The target is an MmcQ/YjbR family DNA-binding protein from Actinomycetes, possibly a single domain of it. Its binding site combines helical surface with neighbouring loops, and the binder is a 114-residue nanobody. Every structure and binding outcome here comes from computation, not from experiment.

Target sequence: MATWDDVRRIALGLPDVAETRPGEWRAPRGLVVWERPLRKADLEFLGDDAPTGPILGARTPDVETQQALVTEEPEVFFVTPHFHGYPGVLVLLDAIDADRLEELVVEAWSTRVPAKVAGPVVAERARLARERADRGP

Starting nanobody: QVQLQESGGGLVQAGGSLRLSCAASGSIDSSNFVGWYRQAPGKQREFVAISWVGYSRYAGSVKGRFTISRDNAKNTVYLQMNSLEPEDTAVYYCNVYEGDTPYWGQGTQVTVSA

Numbering runs sequentially along each chain, without an antibody scheme. Initially, the binder's Phe33, Ile50 and Tyr97 gather around target Phe45, while its Trp52 lies against target Gln67, Val70 and Val79. Each step edits the reference, meaning the best design so far.

## Step 1: Position 31

With p.Ser31Asp in CDR1, predicted affinity falls sharply. The backbone of Ser31 hydrogen-bonds to target His84, whereas the variant cannot be placed reliably on the target. A backbone bond needs no particular side chain, so the added negative charge may be the difficulty in this setting.

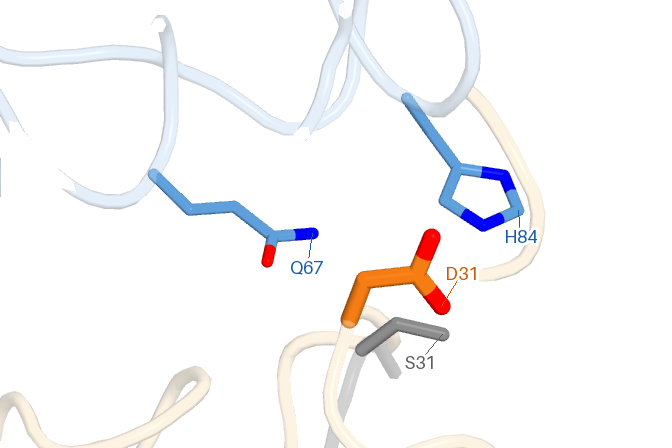
The p.Ser31Asp edit near target Gln67 and His84, with the old side chain gray, the new one orange and target residues blue. Here and below, any dashes link polar atoms that lie close in one sampled model; some don't hold up in repeat predictions, and the text doesn't count them.

## Step 2: Position 55

Variant p.Tyr55Trp has lower predicted affinity than the reference. Tyr55, in CDR2, rests against target Pro74. Tryptophan offers a broader ring, but this complex is too uncertain to show how it sits or why it loses.

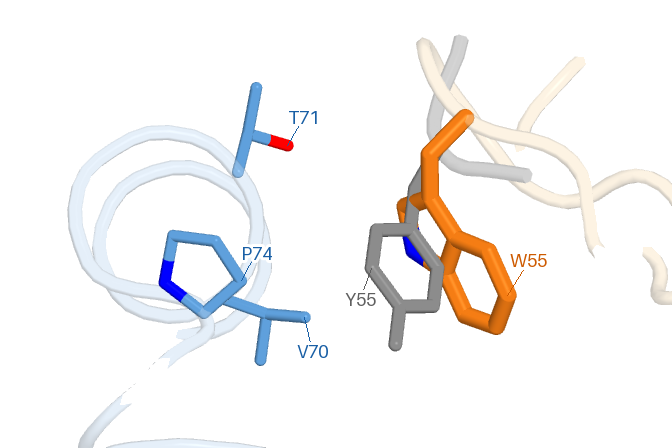
The p.Tyr55Trp edit beside target Val70, Thr71 and Pro74.

## Step 3: Positions 97 and 100

For this binder, p.Tyr97Glu/p.Asp100Asn greatly hinders predicted binding. Both CDR3 residues originally touch target Pro81, and Tyr97 also meets Phe45. No dependable arrangement emerges for the variant. Glutamate seems ill suited to these nonpolar rings, although the two edits cannot be judged separately.

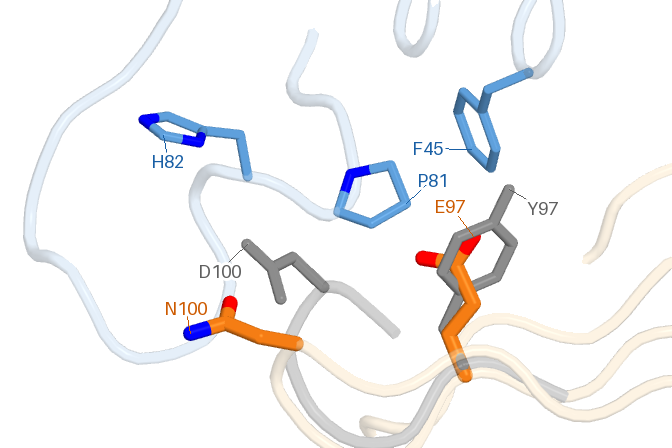
The p.Tyr97Glu/p.Asp100Asn variant laid onto the earlier pose, with target Phe45, Pro81 and His82.

## Step 4: Positions 53 and 100

On evaluation, p.Val53Tyr/p.Asp100Val is predicted to bind more weakly than the reference. Val53, in CDR2, lies against target Gln67, and Asp100 against target Pro81. One edit adds bulk and the other removes a charge, but the variant's placement is doubtful and either could be responsible.

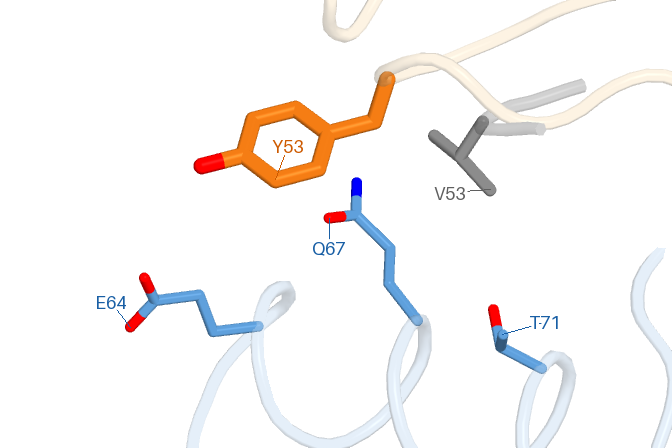
The p.Val53Tyr edit with target Glu64, Gln67 and Thr71.

## Step 5: Position 54

Where p.Gly54Pro is made, modelled affinity drops steeply. Gly54 has no lasting contact with the target, yet the variant finds no convincing pose. Glycine permits backbone angles that proline forbids, so the edit may distort CDR2 and displace the contacting residues on either side.

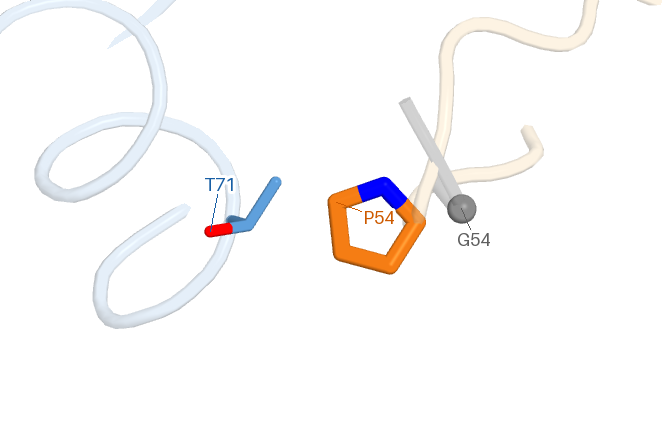
The p.Gly54Pro variant laid onto the earlier pose, near target Thr71.

## Step 6: Position 33

Against the reference, p.Phe33Ile loses heavily on predicted affinity. Phe33, in CDR1, spans target Phe45, Val79, Thr80 and Pro81, and without it the docking becomes uncertain. Isoleucine is also hydrophobic, but its branched side chain probably cannot cover the same surface as a flat ring.

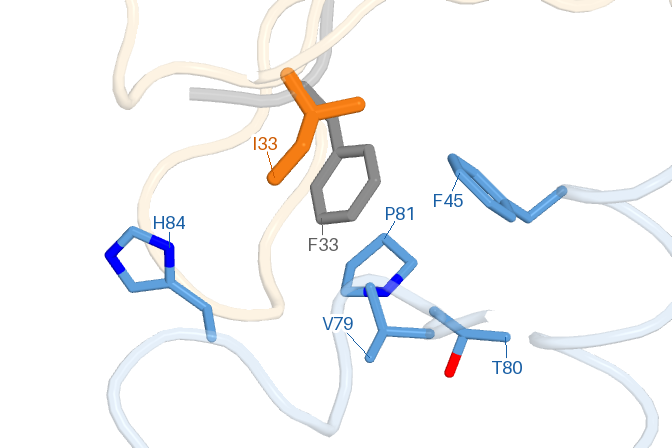
The p.Phe33Ile variant laid onto the earlier pose, with target Phe45, Val79, Thr80, Pro81 and His84.

## Step 7: Positions 31 and 100

With p.Ser31Asp/p.Asp100Lys, predicted affinity rises. Asp31 keeps the backbone hydrogen bond to target His84, and position 100 moves its contact from target Pro81 to His82. Binder Arg57 loses its hydrogen bond to the backbone of target Phe45.

Since Asp31 alone fared badly, the lysine appears to make the difference, perhaps through its reach or by offsetting the added negative charge. Lysine is not tested alone, however. Both edits enter the reference.

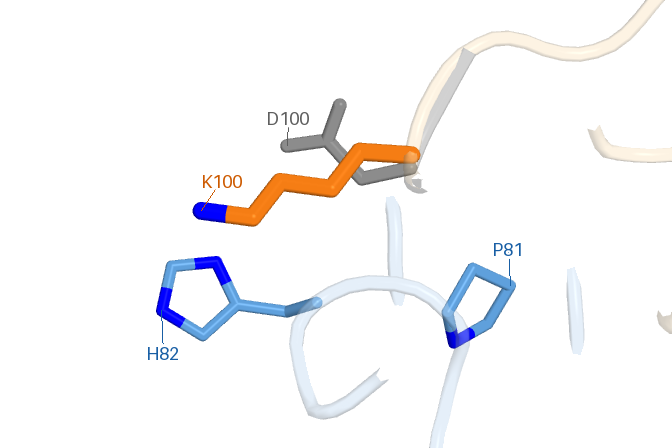
The p.Asp100Lys edit beside target Pro81 and His82.

## Step 8: Position 50

Variant p.Ile50Leu has higher predicted affinity than the reference. Both side chains at this CDR2 position press against target Phe45. Leucine has the same size but branches farther from the backbone, which may fit the ring better. The edit is carried forward.

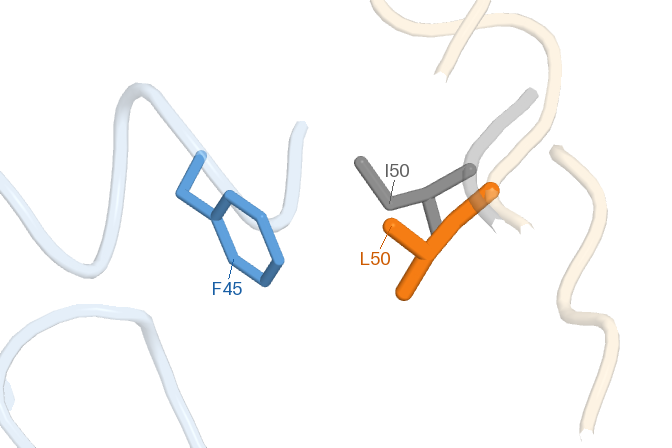
The p.Ile50Leu edit beside target Phe45.

## Step 9: Position 97

For this binder, p.Tyr97Leu severely hinders predicted binding. Tyr97 contacts target Phe45 and Pro81, while the leucine variant has no trustworthy pose. This single edit suggests that hydrophobicity is not enough here, and that tyrosine's flat shape or reach matters.

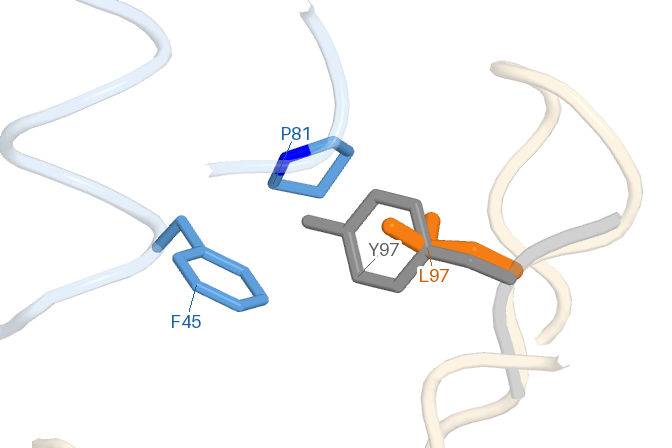
The p.Tyr97Leu variant laid onto the earlier pose, with target Phe45 and Pro81.

## Step 10: Positions 53 and 97

When evaluated, p.Val53Thr/p.Tyr97Arg is predicted to bind far more weakly than the reference, and its position on the target is unresolved. Threonine adds polarity where valine met target Gln67, and arginine brings charge where tyrosine met target Phe45 and Pro81. Losing tyrosine could suffice, given step 9, but neither edit is isolated.

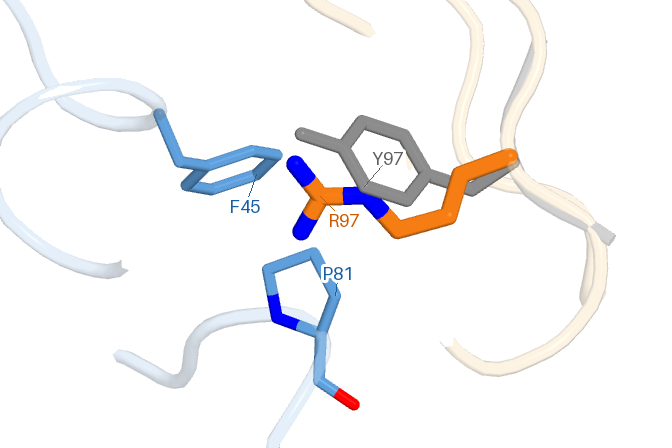
The p.Tyr97Arg edit, with the variant laid onto the earlier pose, beside target Phe45 and Pro81.

## Step 11: Position 33

Where p.Phe33His is made, computed affinity falls a long way. In this reference, Phe33 reaches target His84 as well as Phe45, Val79, Thr80 and Pro81. Histidine retains a ring, but a smaller, more polar one, and yields no secure pose. Together with step 6, this suggests a need for both aromatic shape and nonpolar surface.

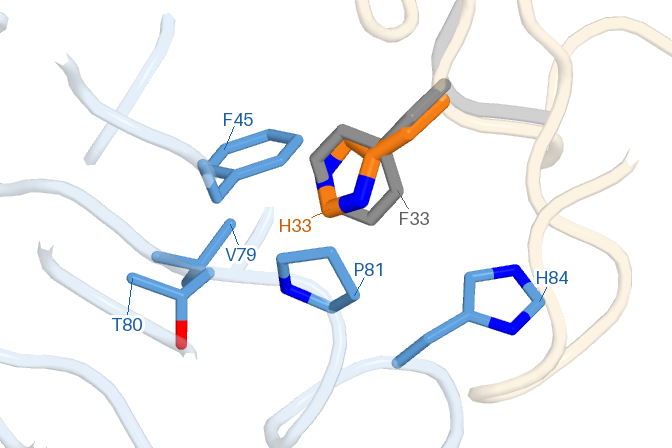
The p.Phe33His edit among target Phe45, Val79, Thr80, Pro81 and His84.

## Step 12: Position 100

Against the reference, p.Lys100Tyr loses on predicted affinity. Lysine touches only target His82, whereas tyrosine also reaches Ala41, Asp42, Phe45, Thr80 and Pro81, hydrogen-bonding to Asp42 and Thr80. Binder Arg57 gains a salt bridge to target Asp49, and binder Glu46 no longer sits near the like-charged target Asp48.

However, binder Tyr37 and Arg57 lose their hydrogen bonds to the backbones of target Phe45 and Leu46, respectively. The ring may win local contacts at the cost of shifting the whole binder.

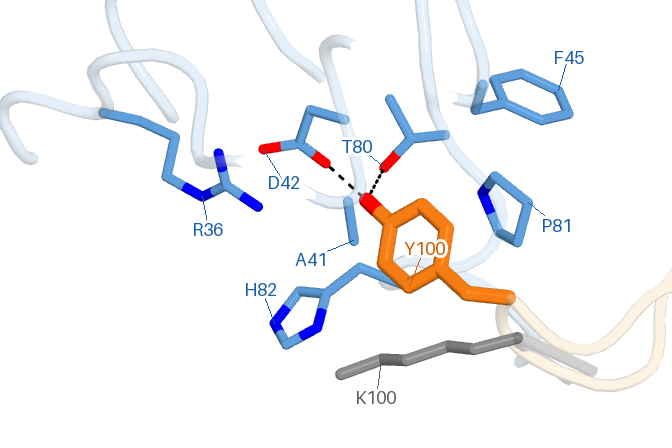
The p.Lys100Tyr edit, with the old binder laid onto the new pose, among target residues including Asp42, Thr80, Pro81 and His82.

## Step 13: Position 55

With p.Tyr55Trp, predicted affinity rises. Tyrosine in this reference already touches target Val70, Thr71 and Pro74, and tryptophan keeps those partners, perhaps covering them more fully. The gain comes even though binder Arg57 parts from target Leu46 and binder Gly60 loses a backbone hydrogen bond to target Asp49.

The same edit lost in step 2, before Asp31, Leu50 and Lys100 were present, so its value depends on the surrounding design. Trp55 joins the reference.

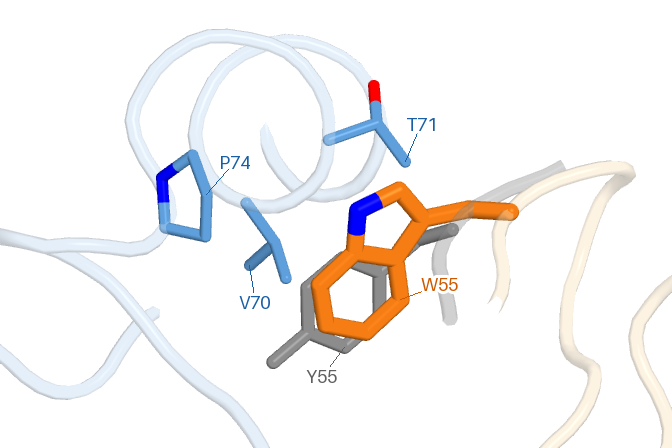
The p.Tyr55Trp edit against target Val70, Thr71 and Pro74.

## Step 14: Position 100

Variant p.Lys100Ser has lower predicted affinity than the reference. The short serine touches target Pro81 instead of His82. Binder Trp55 loses contact with target Val70, while binder Arg57 regains its hydrogen bond to the backbone of target Leu46. Lysine's length or charge may help hold the favored orientation.

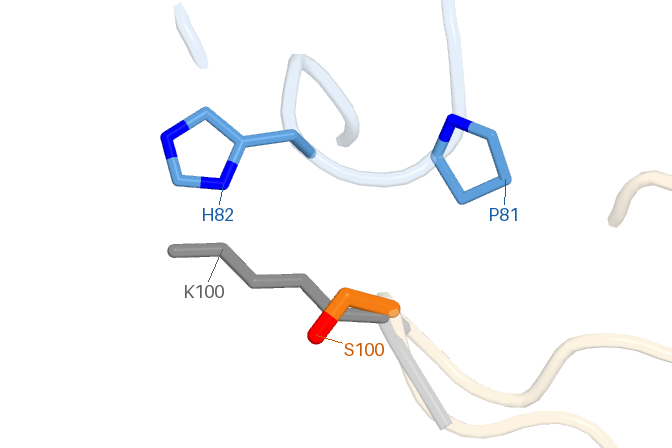
The p.Lys100Ser edit beside target Pro81 and His82.

## Step 15: Positions 31 and 100

For this binder, p.Asp31Thr/p.Lys100Ser strongly hinders predicted binding. Serine again trades target His82 for Pro81. The loss exceeds that from serine alone, implicating Thr31 in this combination. The contacts do not explain why, since aspartate and threonine both merely graze target Gln67 and His84.

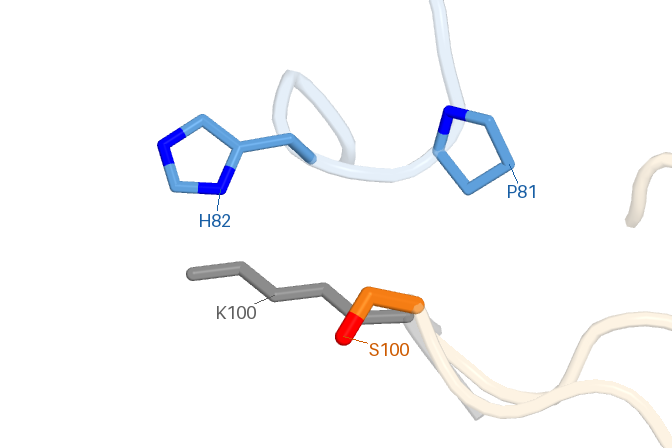
The p.Lys100Ser edit of the double variant, beside target Pro81 and His82.

## Step 16: Position 53

On evaluation, p.Val53Pro is predicted to bind much more weakly than the reference. Valine rests on target Gln67, but the proline variant has no reliable placement. As at position 54, proline may constrain CDR2 in an unsuitable shape.

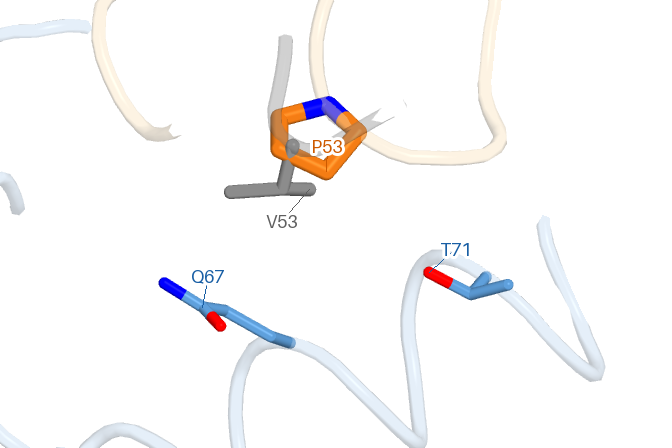
The p.Val53Pro edit near target Gln67 and Thr71.

## Step 17: Positions 32 and 58

Where p.Asn32Ser/p.Tyr58Ile is made, predicted affinity slips. Asn32 in CDR1 just brushes target His84, and Tyr58 in CDR2 brushes target Asp49. Neither replacement keeps a steady contact. Such faint contacts explain little, and either original residue might instead support the binder's own structure.

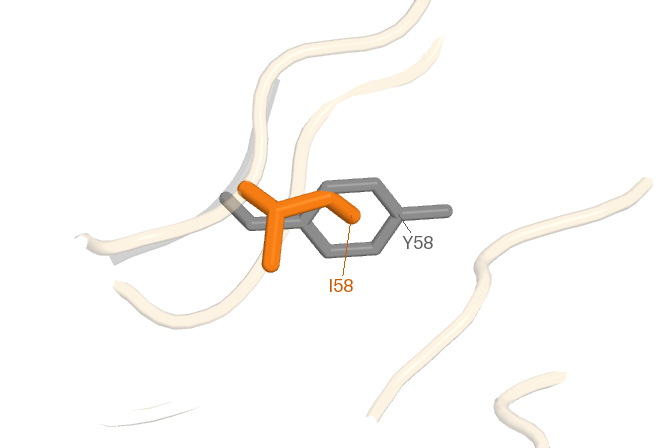
The p.Tyr58Ile edit, with no target residue close enough to be drawn.

## Step 18: Position 55

Against the reference, p.Trp55Ile loses on predicted affinity. Isoleucine keeps target Val70 and Thr71 but misses Pro74, suggesting that a broad ring is needed to span the patch. New contacts from binder Phe47 to target Gly47, Val53 to target Thr71 and Arg57 to the backbone of target Leu46 do not compensate.

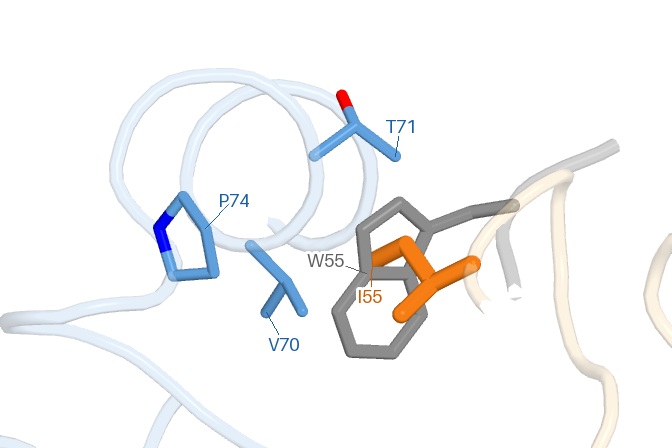
The p.Trp55Ile edit beside target Val70, Thr71 and Pro74.

## What the predictions favor

The best design comes from step 13 and carries p.Ser31Asp/p.Ile50Leu/p.Tyr55Trp/p.Asp100Lys. Its predicted binding is far better than the starting nanobody's, although the modelled interface is only moderately certain.

Final sequence: QVQLQESGGGLVQAGGSLRLSCAASGSIDSDNFVGWYRQAPGKQREFVALSWVGWSRYAGSVKGRFTISRDNAKNTVYLQMNSLEPEDTAVYYCNVYEGKTPYWGQGTQVTVSA

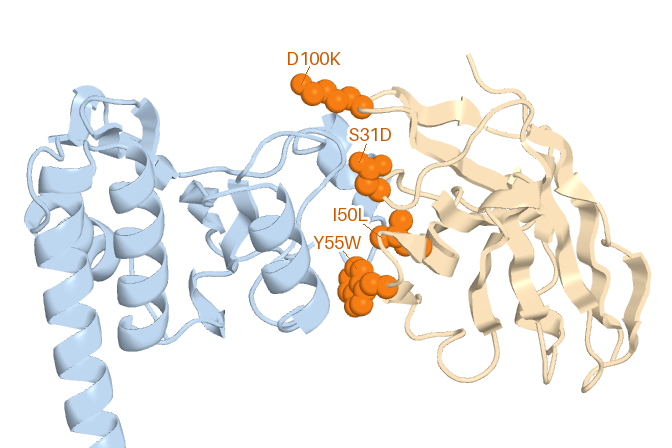
The whole final complex, with the target pale blue, the binder pale orange and side chains that differ from the start as orange spheres.

The predictions favor a nonpolar core around target Phe45 and Pro81. Binder Phe33 and Tyr97 supply flat aromatic surfaces, and leucine suits position 50 better than isoleucine. Along the adjoining surface, binder Trp52 and Val53 meet target Gln67, while Trp55 spans target Val70, Thr71 and Pro74. At the edge, long, positively charged Lys100 reaches target His82. Asp31 and Trp55 are favored only in designs that also carry this lysine.

Binder Tyr37 adds a hydrogen bond to the backbone of target Phe45, and binder Glu46 remains close to the like-charged target Asp48. Neither is edited, nor is Trp52, so their importance is untested.

The predictions argue against replacing the binder's rings at 33 and 97 with aliphatic or more polar side chains, against proline at 53 or 54, and against isoleucine at 55. At position 100, they favor lysine over both the short serine and the bulky tyrosine, despite tyrosine's wider contacts.